Q: What is the target?

A: It is the restriction-modification system control element Bcll from Pseudomonadota, possibly a single domain of it. All structures and binding effects here are computed by structure prediction, not measured.

Q: The target sequence is: MKEAQSTESIPEIRLRFAQNLRTLRRLKNISQEELAFSAGISRVYLSDVERGNRAVTIDVMGKLAVGLDVDLVVLLDKNPLQHLA

The starting binder, a nanobody, is: EVQLVESGGGLVQPGGSLRLSCAASGFFIVVFGMSWVRQAPGKGLEWVSYITPFGGDTNYADSVKGRFTISRDNSKNTLYLQMNSLRAEDTASYYCARRKGYYSTYDVWGQGTLVTVSS

Structure prediction before any mutation:
Amino acid sequence: MKEAQSTESIPEIRLRFAQNLRTLRRLKNISQEELAFSAGISRVYLSDVERGNRAVTIDVMGKLAVGLDVDLVVLLDKNPLQHLA
Amino acid sequence: EVQLVESGGGLVQPGGSLRLSCAASGFFIVVFGMSWVRQAPGKGLEWVSYITPFGGDTNYADSVKGRFTISRDNSKNTLYLQMNSLRAEDTASYYCARRKGYYSTYDVWGQGTLVTVSS
Repeated sequence: MKEAQSTESIPEIRLRFAQNLRTLRRLKNISQEELAFSAGISRVYLSDVERGNRAVTIDVMGKLAVGLDVDLVVLLDKNPLQHLA
Repeated sequence: EVQLVESGGGLVQPGGSLRLSCAASGFFIVVFGMSWVRQAPGKGLEWVSYITPFGGDTNYADSVKGRFTISRDNSKNTLYLQMNSLRAEDTASYYCARRKGYYSTYDVWGQGTLVTVSS
């Protein structure tokens, strides 16, 4: 039994946003560099966001949603890709 | 393989209607912004209509507002253009195209379907 690392300190909503962001970005074949540029943040900052290591503002979340060409509600949805099944 | 295939074009009289379809394969159209773009014989490309990912907000060129309706059926992975009150100047090859991000150009195009409006 191996529990080398824990994410218990990361709020669930932050992890959800991070995971949805990375999943949708990759599904649309958009690089971190592209998305970071469109959102006015550094690629390193975006990498931290996608790992759940940053508490982002609502304004940054909005800029990321615009960069992905989606409504912000999609990035906060428990099952954003449910209509793909 | 990522592909878009248009259908539904043909010959129609002025005032008539047609519905164009654009079947997507290799990706889910719900996650991308989608447009119809047309090219009249001997002319450049003219953007016609756009529908946003997921929610389906729509925009239209002034030349087609009130006459054309863009829509999407995610379960069939198909984009539509309902064209009503057709005019001779609507004669063109109609293409569907995929946009991956807000600042991106269109990266996947269909082969087009010809619409001819003639009396």

Where does it sit?

A: Numbering sequentially along each chain, its CDR loops cover a hydrophobic patch around target L24, V70, V74 and L84, and a more polar stretch including target K28, E34 and D69.

Q: Each round mutates the best design so far. First come V31I in CDR1 and F54L in CDR2. V31 touches target L24 and hydrogen-bonds through its backbone to K28; F54 lies against target L24, V70, V74 and H83. What is the net effect on binding?

A: A predicted loss, with no reliable pose. Leucine may fill the patch less well than phenylalanine, though the mutations aren't separated.

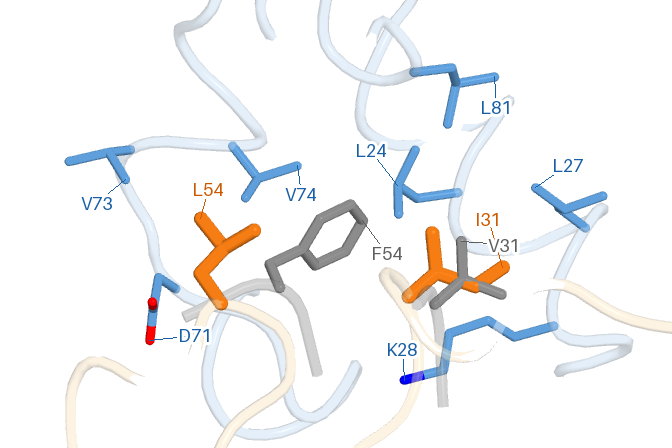
V31I and F54L near target L24, K28 and V74, with old side chains gray, new ones orange and target residues blue. Throughout, dashed lines are the polar contacts of just the one model drawn; some don't hold up in repeat predictions, and the text doesn't count them.

Q: G33 grazes target D69, and P53 rests against it. Is G33E with P53Q deleterious?

A: Yes, severely, in the prediction. No dependable pose emerges. Glutamate probably repels D69, and losing proline may loosen CDR2.

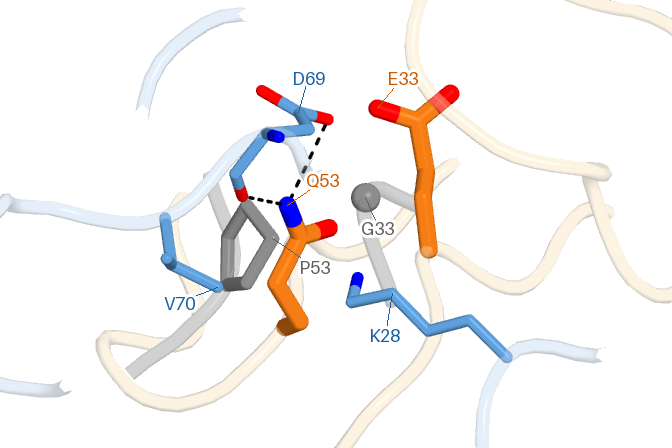
G33E and P53Q near target K28, D69 and V70.

Q: Would V31L with R99E outcompete the best design so far? V31 meets target L24 and K28, and R99 in CDR3 forms a salt bridge with target D69.

A: No, it is predicted to lose heavily, and its placement is uncertain. Reversing the charge facing D69 is a likely cause, although leucine could contribute.

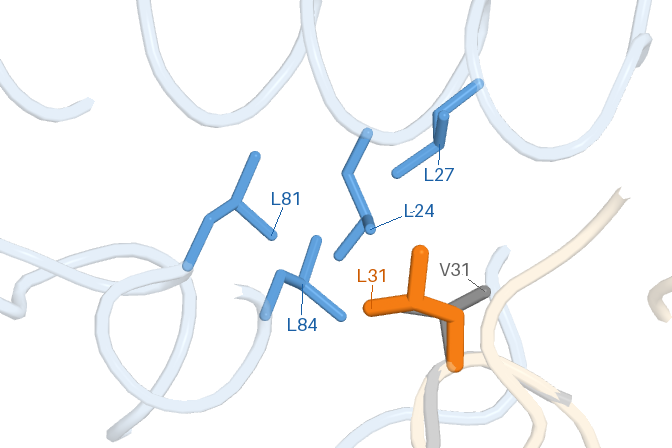
V31L laid onto the earlier pose, near target L24, L27 and L81.

Q: Does V31I with Y102G do anything to binding? V31 has those same contacts, and Y102 leans on target V66 and D69.

A: Yes, it greatly strengthens predicted binding, and both mutations carry forward. I31 contacts target L27 and K28, keeping the backbone bond. G102 makes backbone-to-backbone hydrogen bonds with target V66 and G67, plausibly because shedding the ring lets CDR3 approach closely. V31I's presence here also casts suspicion on F54L in the first round.

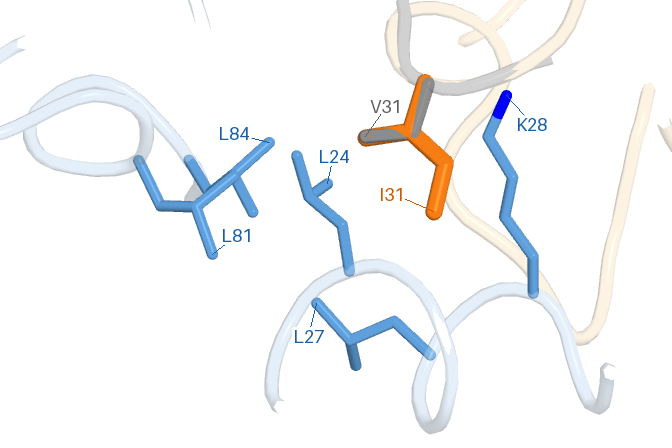
V31I near target L24, L27 and K28.

Q: F28 touches target L84, and F32 touches target K28. What is the net effect of F28L with F32I?

A: A large predicted loss, without a trustworthy pose. F32's ring may suit the lysine's long carbon chain better than isoleucine does, but either mutation could be responsible.

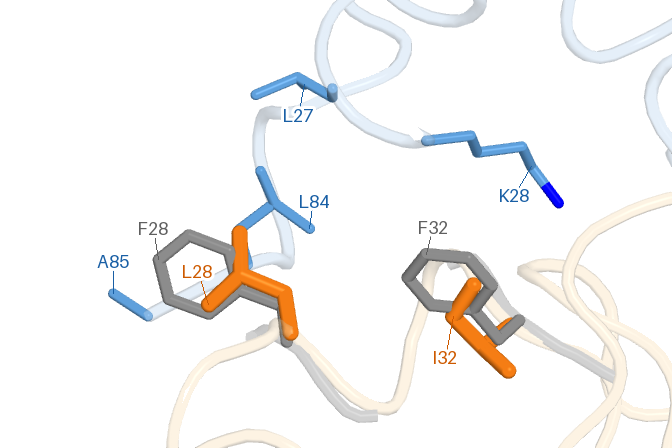
F28L and F32I near target L27, K28 and L84.

Q: Is I31W with P53L deleterious? I31 sits against target L27 and K28, and P53 against target D69.

A: Yes, strongly so in the model, which cannot settle on a pose. Tryptophan may be too bulky, or CDR2 may need proline's rigidity.

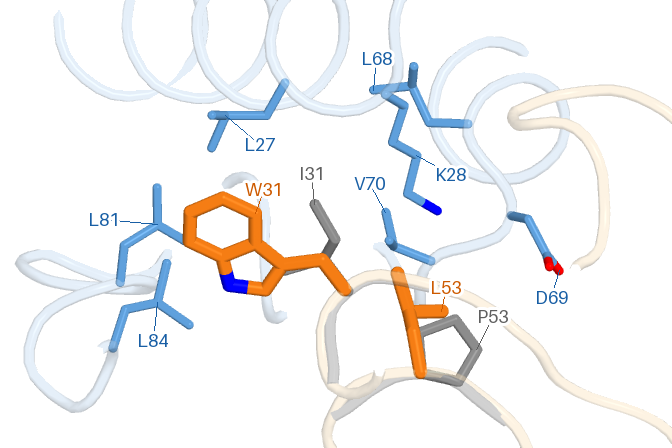
I31W and P53L laid onto the earlier pose, near target L27, K28 and D69.

Q: Would I31A with Y50F outcompete the best design so far? I31 contacts target L27 and K28, and Y50 in CDR2 hydrogen-bonds to target D69.

A: No, it is expected to fall far behind. A31 retains only the backbone bond, and F50, lacking the hydroxyl, makes no lasting contact. Binder K100 and G102 also lose hydrogen bonds to target N29 and G67, suggesting that the disturbance spreads to CDR3.

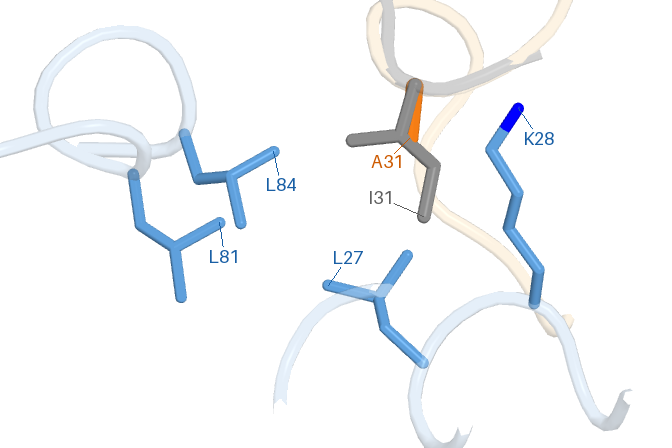
I31A near target L27, K28 and L81.

Q: G33 skims target D69, and G102 bonds to the backbone of target V66 and G67. Does G33D with G102N change binding?

A: Yes, it sharply weakens predicted binding, leaving no reliable pose. Aspartate again puts an acid beside D69, and asparagine may obstruct the close backbone approach.

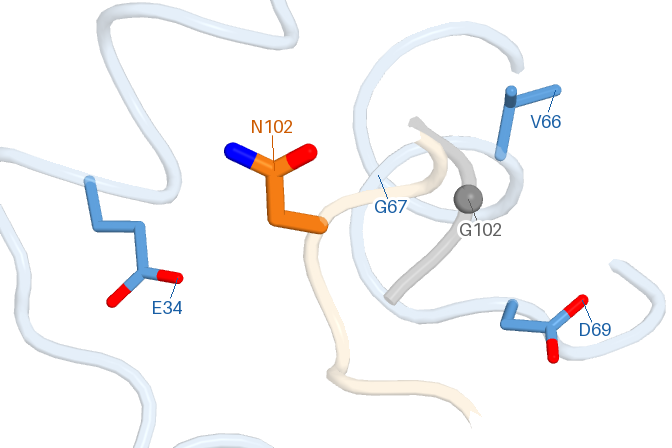
G102N laid onto the earlier pose, near target V66, G67 and D69.

Q: What is the net effect of V30L with G33R? V30 now only brushes target L84, as G33 does target D69.

A: A predicted gain, so both are kept. L30 settles against L84, and R33 forms a salt bridge with D69, while binder Y50 and P53 lose their contacts with it. Longer reach and complementary charge could both help. Position 33 evidently has room, so charge better explains the acids' results.

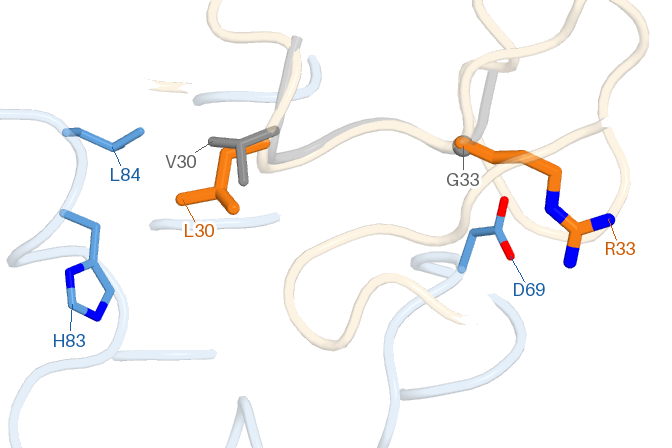
V30L and G33R near target D69, H83 and L84.

Q: Is F32A with F54W deleterious? F32 lies on target K28, and F54 now on target L24, V70, V74 and L81.

A: Yes, the predicted loss is large, and no convincing pose appears. Alanine probably leaves K28 uncovered, while tryptophan may overfill the patch.

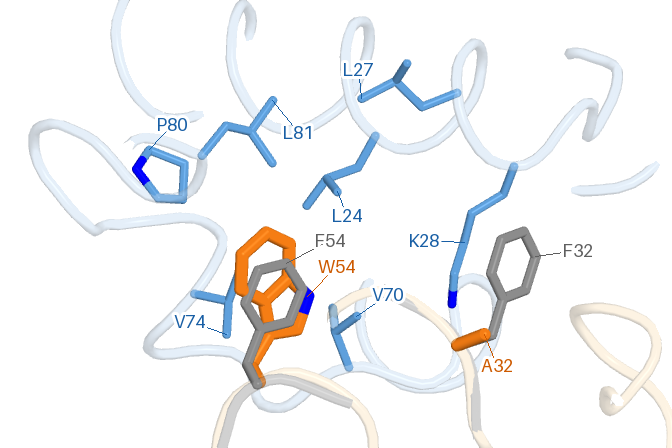
F32A and F54W laid onto the earlier pose, near target L24, K28 and V74.

Q: L30 touches target L84, and I31 now meets target L24, L27, K28 and L84. Would L30P with I31F outcompete the best design so far?

A: No, it would lose, by the prediction. P30 still touches L84. F31 keeps the backbone bond and contacts target L27, L81 and L84, but no longer rests on L24 or K28. Binder R33 adds contact with target D69, while F54 loses L81, perhaps displaced by the new ring.

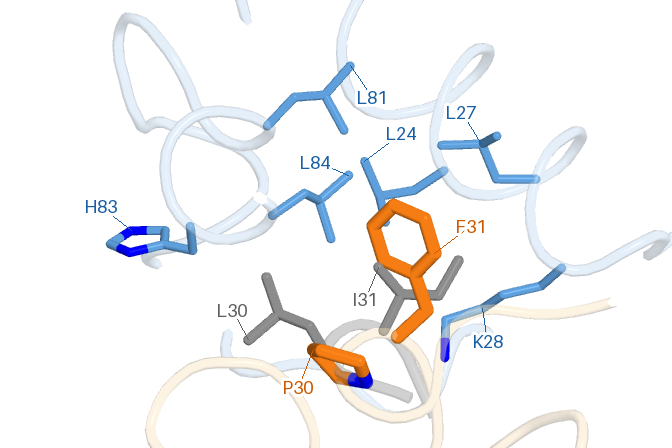
L30P and I31F near target L27, L81 and L84.

Q: Does L30F with K100S affect binding? L30 touches target L84. K100 hydrogen-bonds to target N29's backbone, lies along N29 and I30, and forms a salt bridge with E34.

A: Yes, it weakens modelled binding. F30 reaches target H83 as well as L84, but S100 holds no steady contact. Serine lacks lysine's length and charge, which likely outweighs any benefit from the ring.

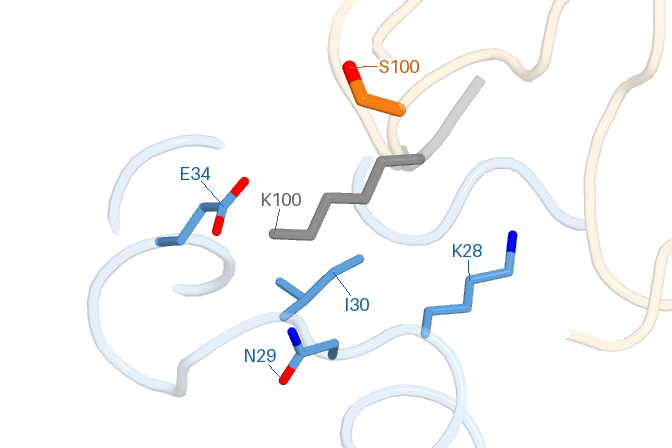
K100S near target N29, I30 and E34.

Q: What is the net effect of I31F with Y103R? I31 sits among target L24, L27, K28 and L84, and Y103 covers target S38, V66 and G67.

A: A large predicted loss. F31 shifts as before, F54 again loses target L81, and L30 gains target H83. R103 touches only S38. The steeper drop than with the earlier I31F pair suggests that tyrosine's flat ring matters, though the partner mutations differ.

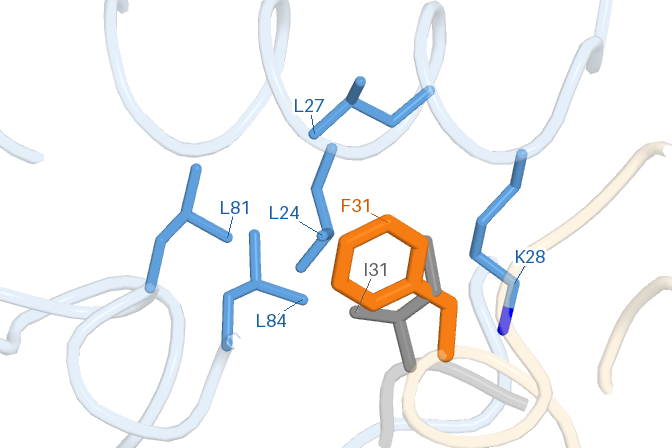
I31F near target L24, L27 and L81.

Q: Is K100Q with S104N deleterious? K100 engages target N29, I30 and E34, and S104 barely reaches E34.

A: Yes, predicted binding drops. Q100 hydrogen-bonds with target K28 and still touches I30, but the salt bridge and the N29 bond are gone. N104 makes no stable contact. Neutral hydrogen bonds apparently don't replace the charge pair.

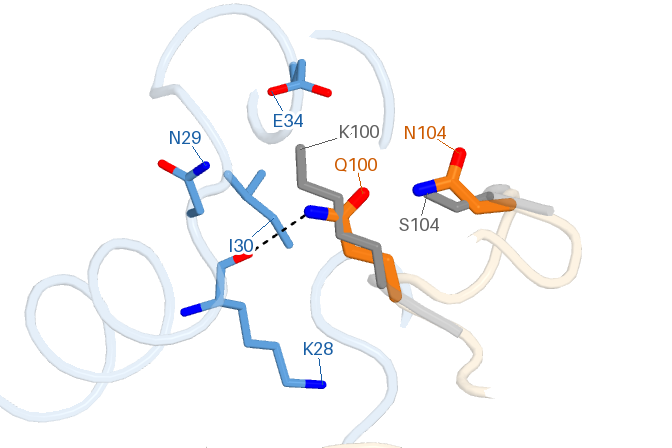
K100Q and S104N near target K28, I30 and E34.

Q: Would F28N with K100R outcompete the best design so far? F28 rests on target L84, and K100 on target N29, I30 and E34.

A: No, it is predicted to trail badly, with an unresolved pose. Polar asparagine may suit L84 poorly, or arginine's broader tip may not fit where lysine does.

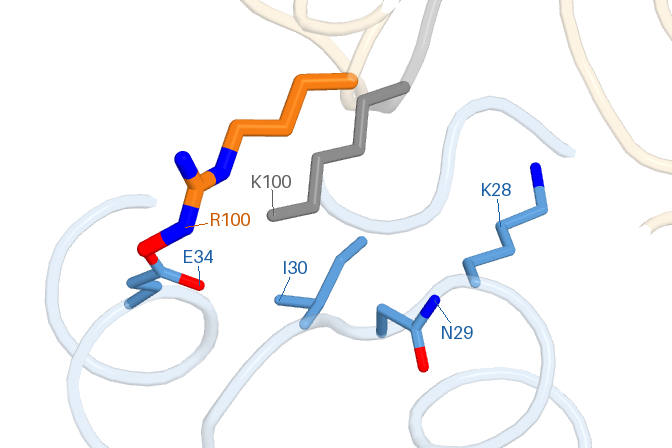
K100R near target N29, I30 and E34.

Q: I31 contacts target L24, L27, K28 and L84, and R99 pairs with target D69. Does I31Q with R99K alter binding?

A: Yes, it greatly weakens predicted binding, and no firm pose is found. Glutamine puts a polar group among leucines, which seems more disruptive than exchanging one positive residue for another.

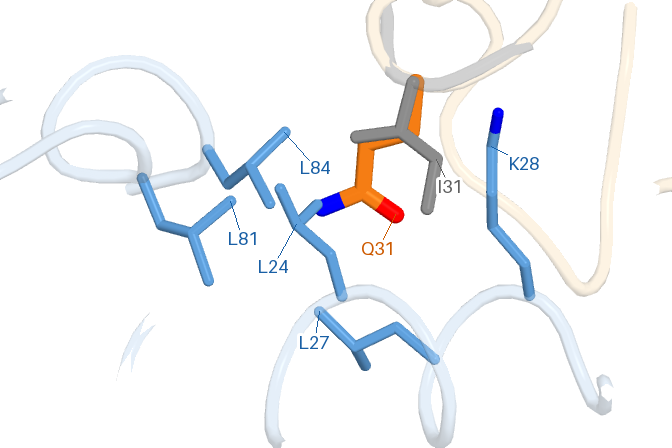
I31Q laid onto the earlier pose, near target L24, L27 and L84.

Q: What is the net effect of F28P with R99K? F28 touches target L84, and R99 has its salt bridge with target D69.

A: A predicted gain, and both are kept. P28 still touches L84, while K99 only grazes D69. Binder L30 gains target H83, and R33 sits more closely against D69. Proline may stiffen CDR1, and R33 may make a second salt bridge unnecessary, but the contacts don't settle it. Tolerance of R99K points to I31Q in the previous round.

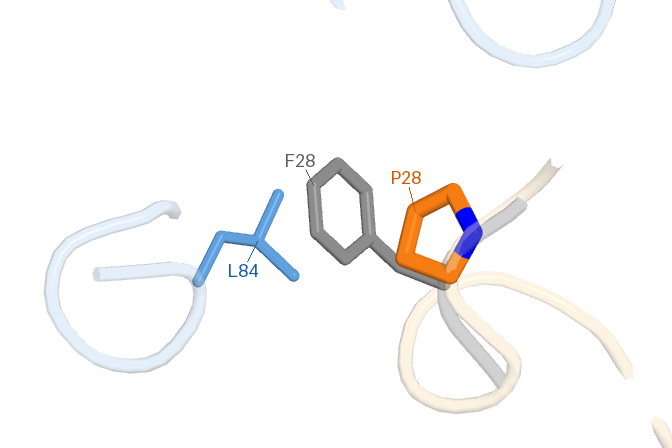
F28P beside target L84.

Q: Which design is best overall?

A: That one, carrying F28P, V30L, V31I, G33R, R99K and Y102G. Its interface is confidently modelled, and it is predicted to bind far better than the start.

Its sequence is: EVQLVESGGGLVQPGGSLRLSCAASGFPILIFRMSWVRQAPGKGLEWVSYITPFGGDTNYADSVKGRFTISRDNSKNTLYLQMNSLRAEDTASYYCARKKGGYSTYDVWGQGTLVTVSS

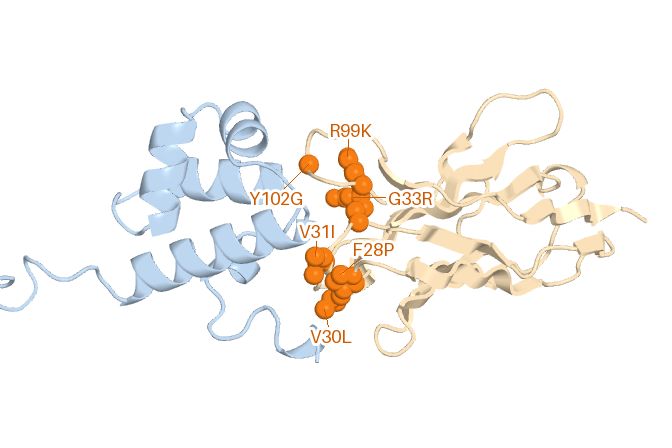
The final complex, with the target pale blue, the binder pale orange and side chains that differ from the start as orange spheres.

Q: What does this target want from a binder?

A: The predictions favor well-fitted hydrophobic side chains on its leucine-rich surface: isoleucine at binder position 31 against target L24, L27 and K28, phenylalanine at 54 against L24, V70, V74 and L81, and proline at 28 and leucine at 30 against L84. Binder F32 covers target K28, and P53 rests on target V70.

They also favor positive charges facing the acids, with binder R33 at target D69 and K100 at target E34. In CDR3, glycine at 102 allows backbone bonds to target V66 and G67, while Y103 covers those residues and S38.

They disfavor acids near target D69, tiny, polar or aromatic residues at binder position 31, and replacing F32, P53, F54, K100, G102 or Y103. Because the mutations come in pairs, each single-position preference remains an inference.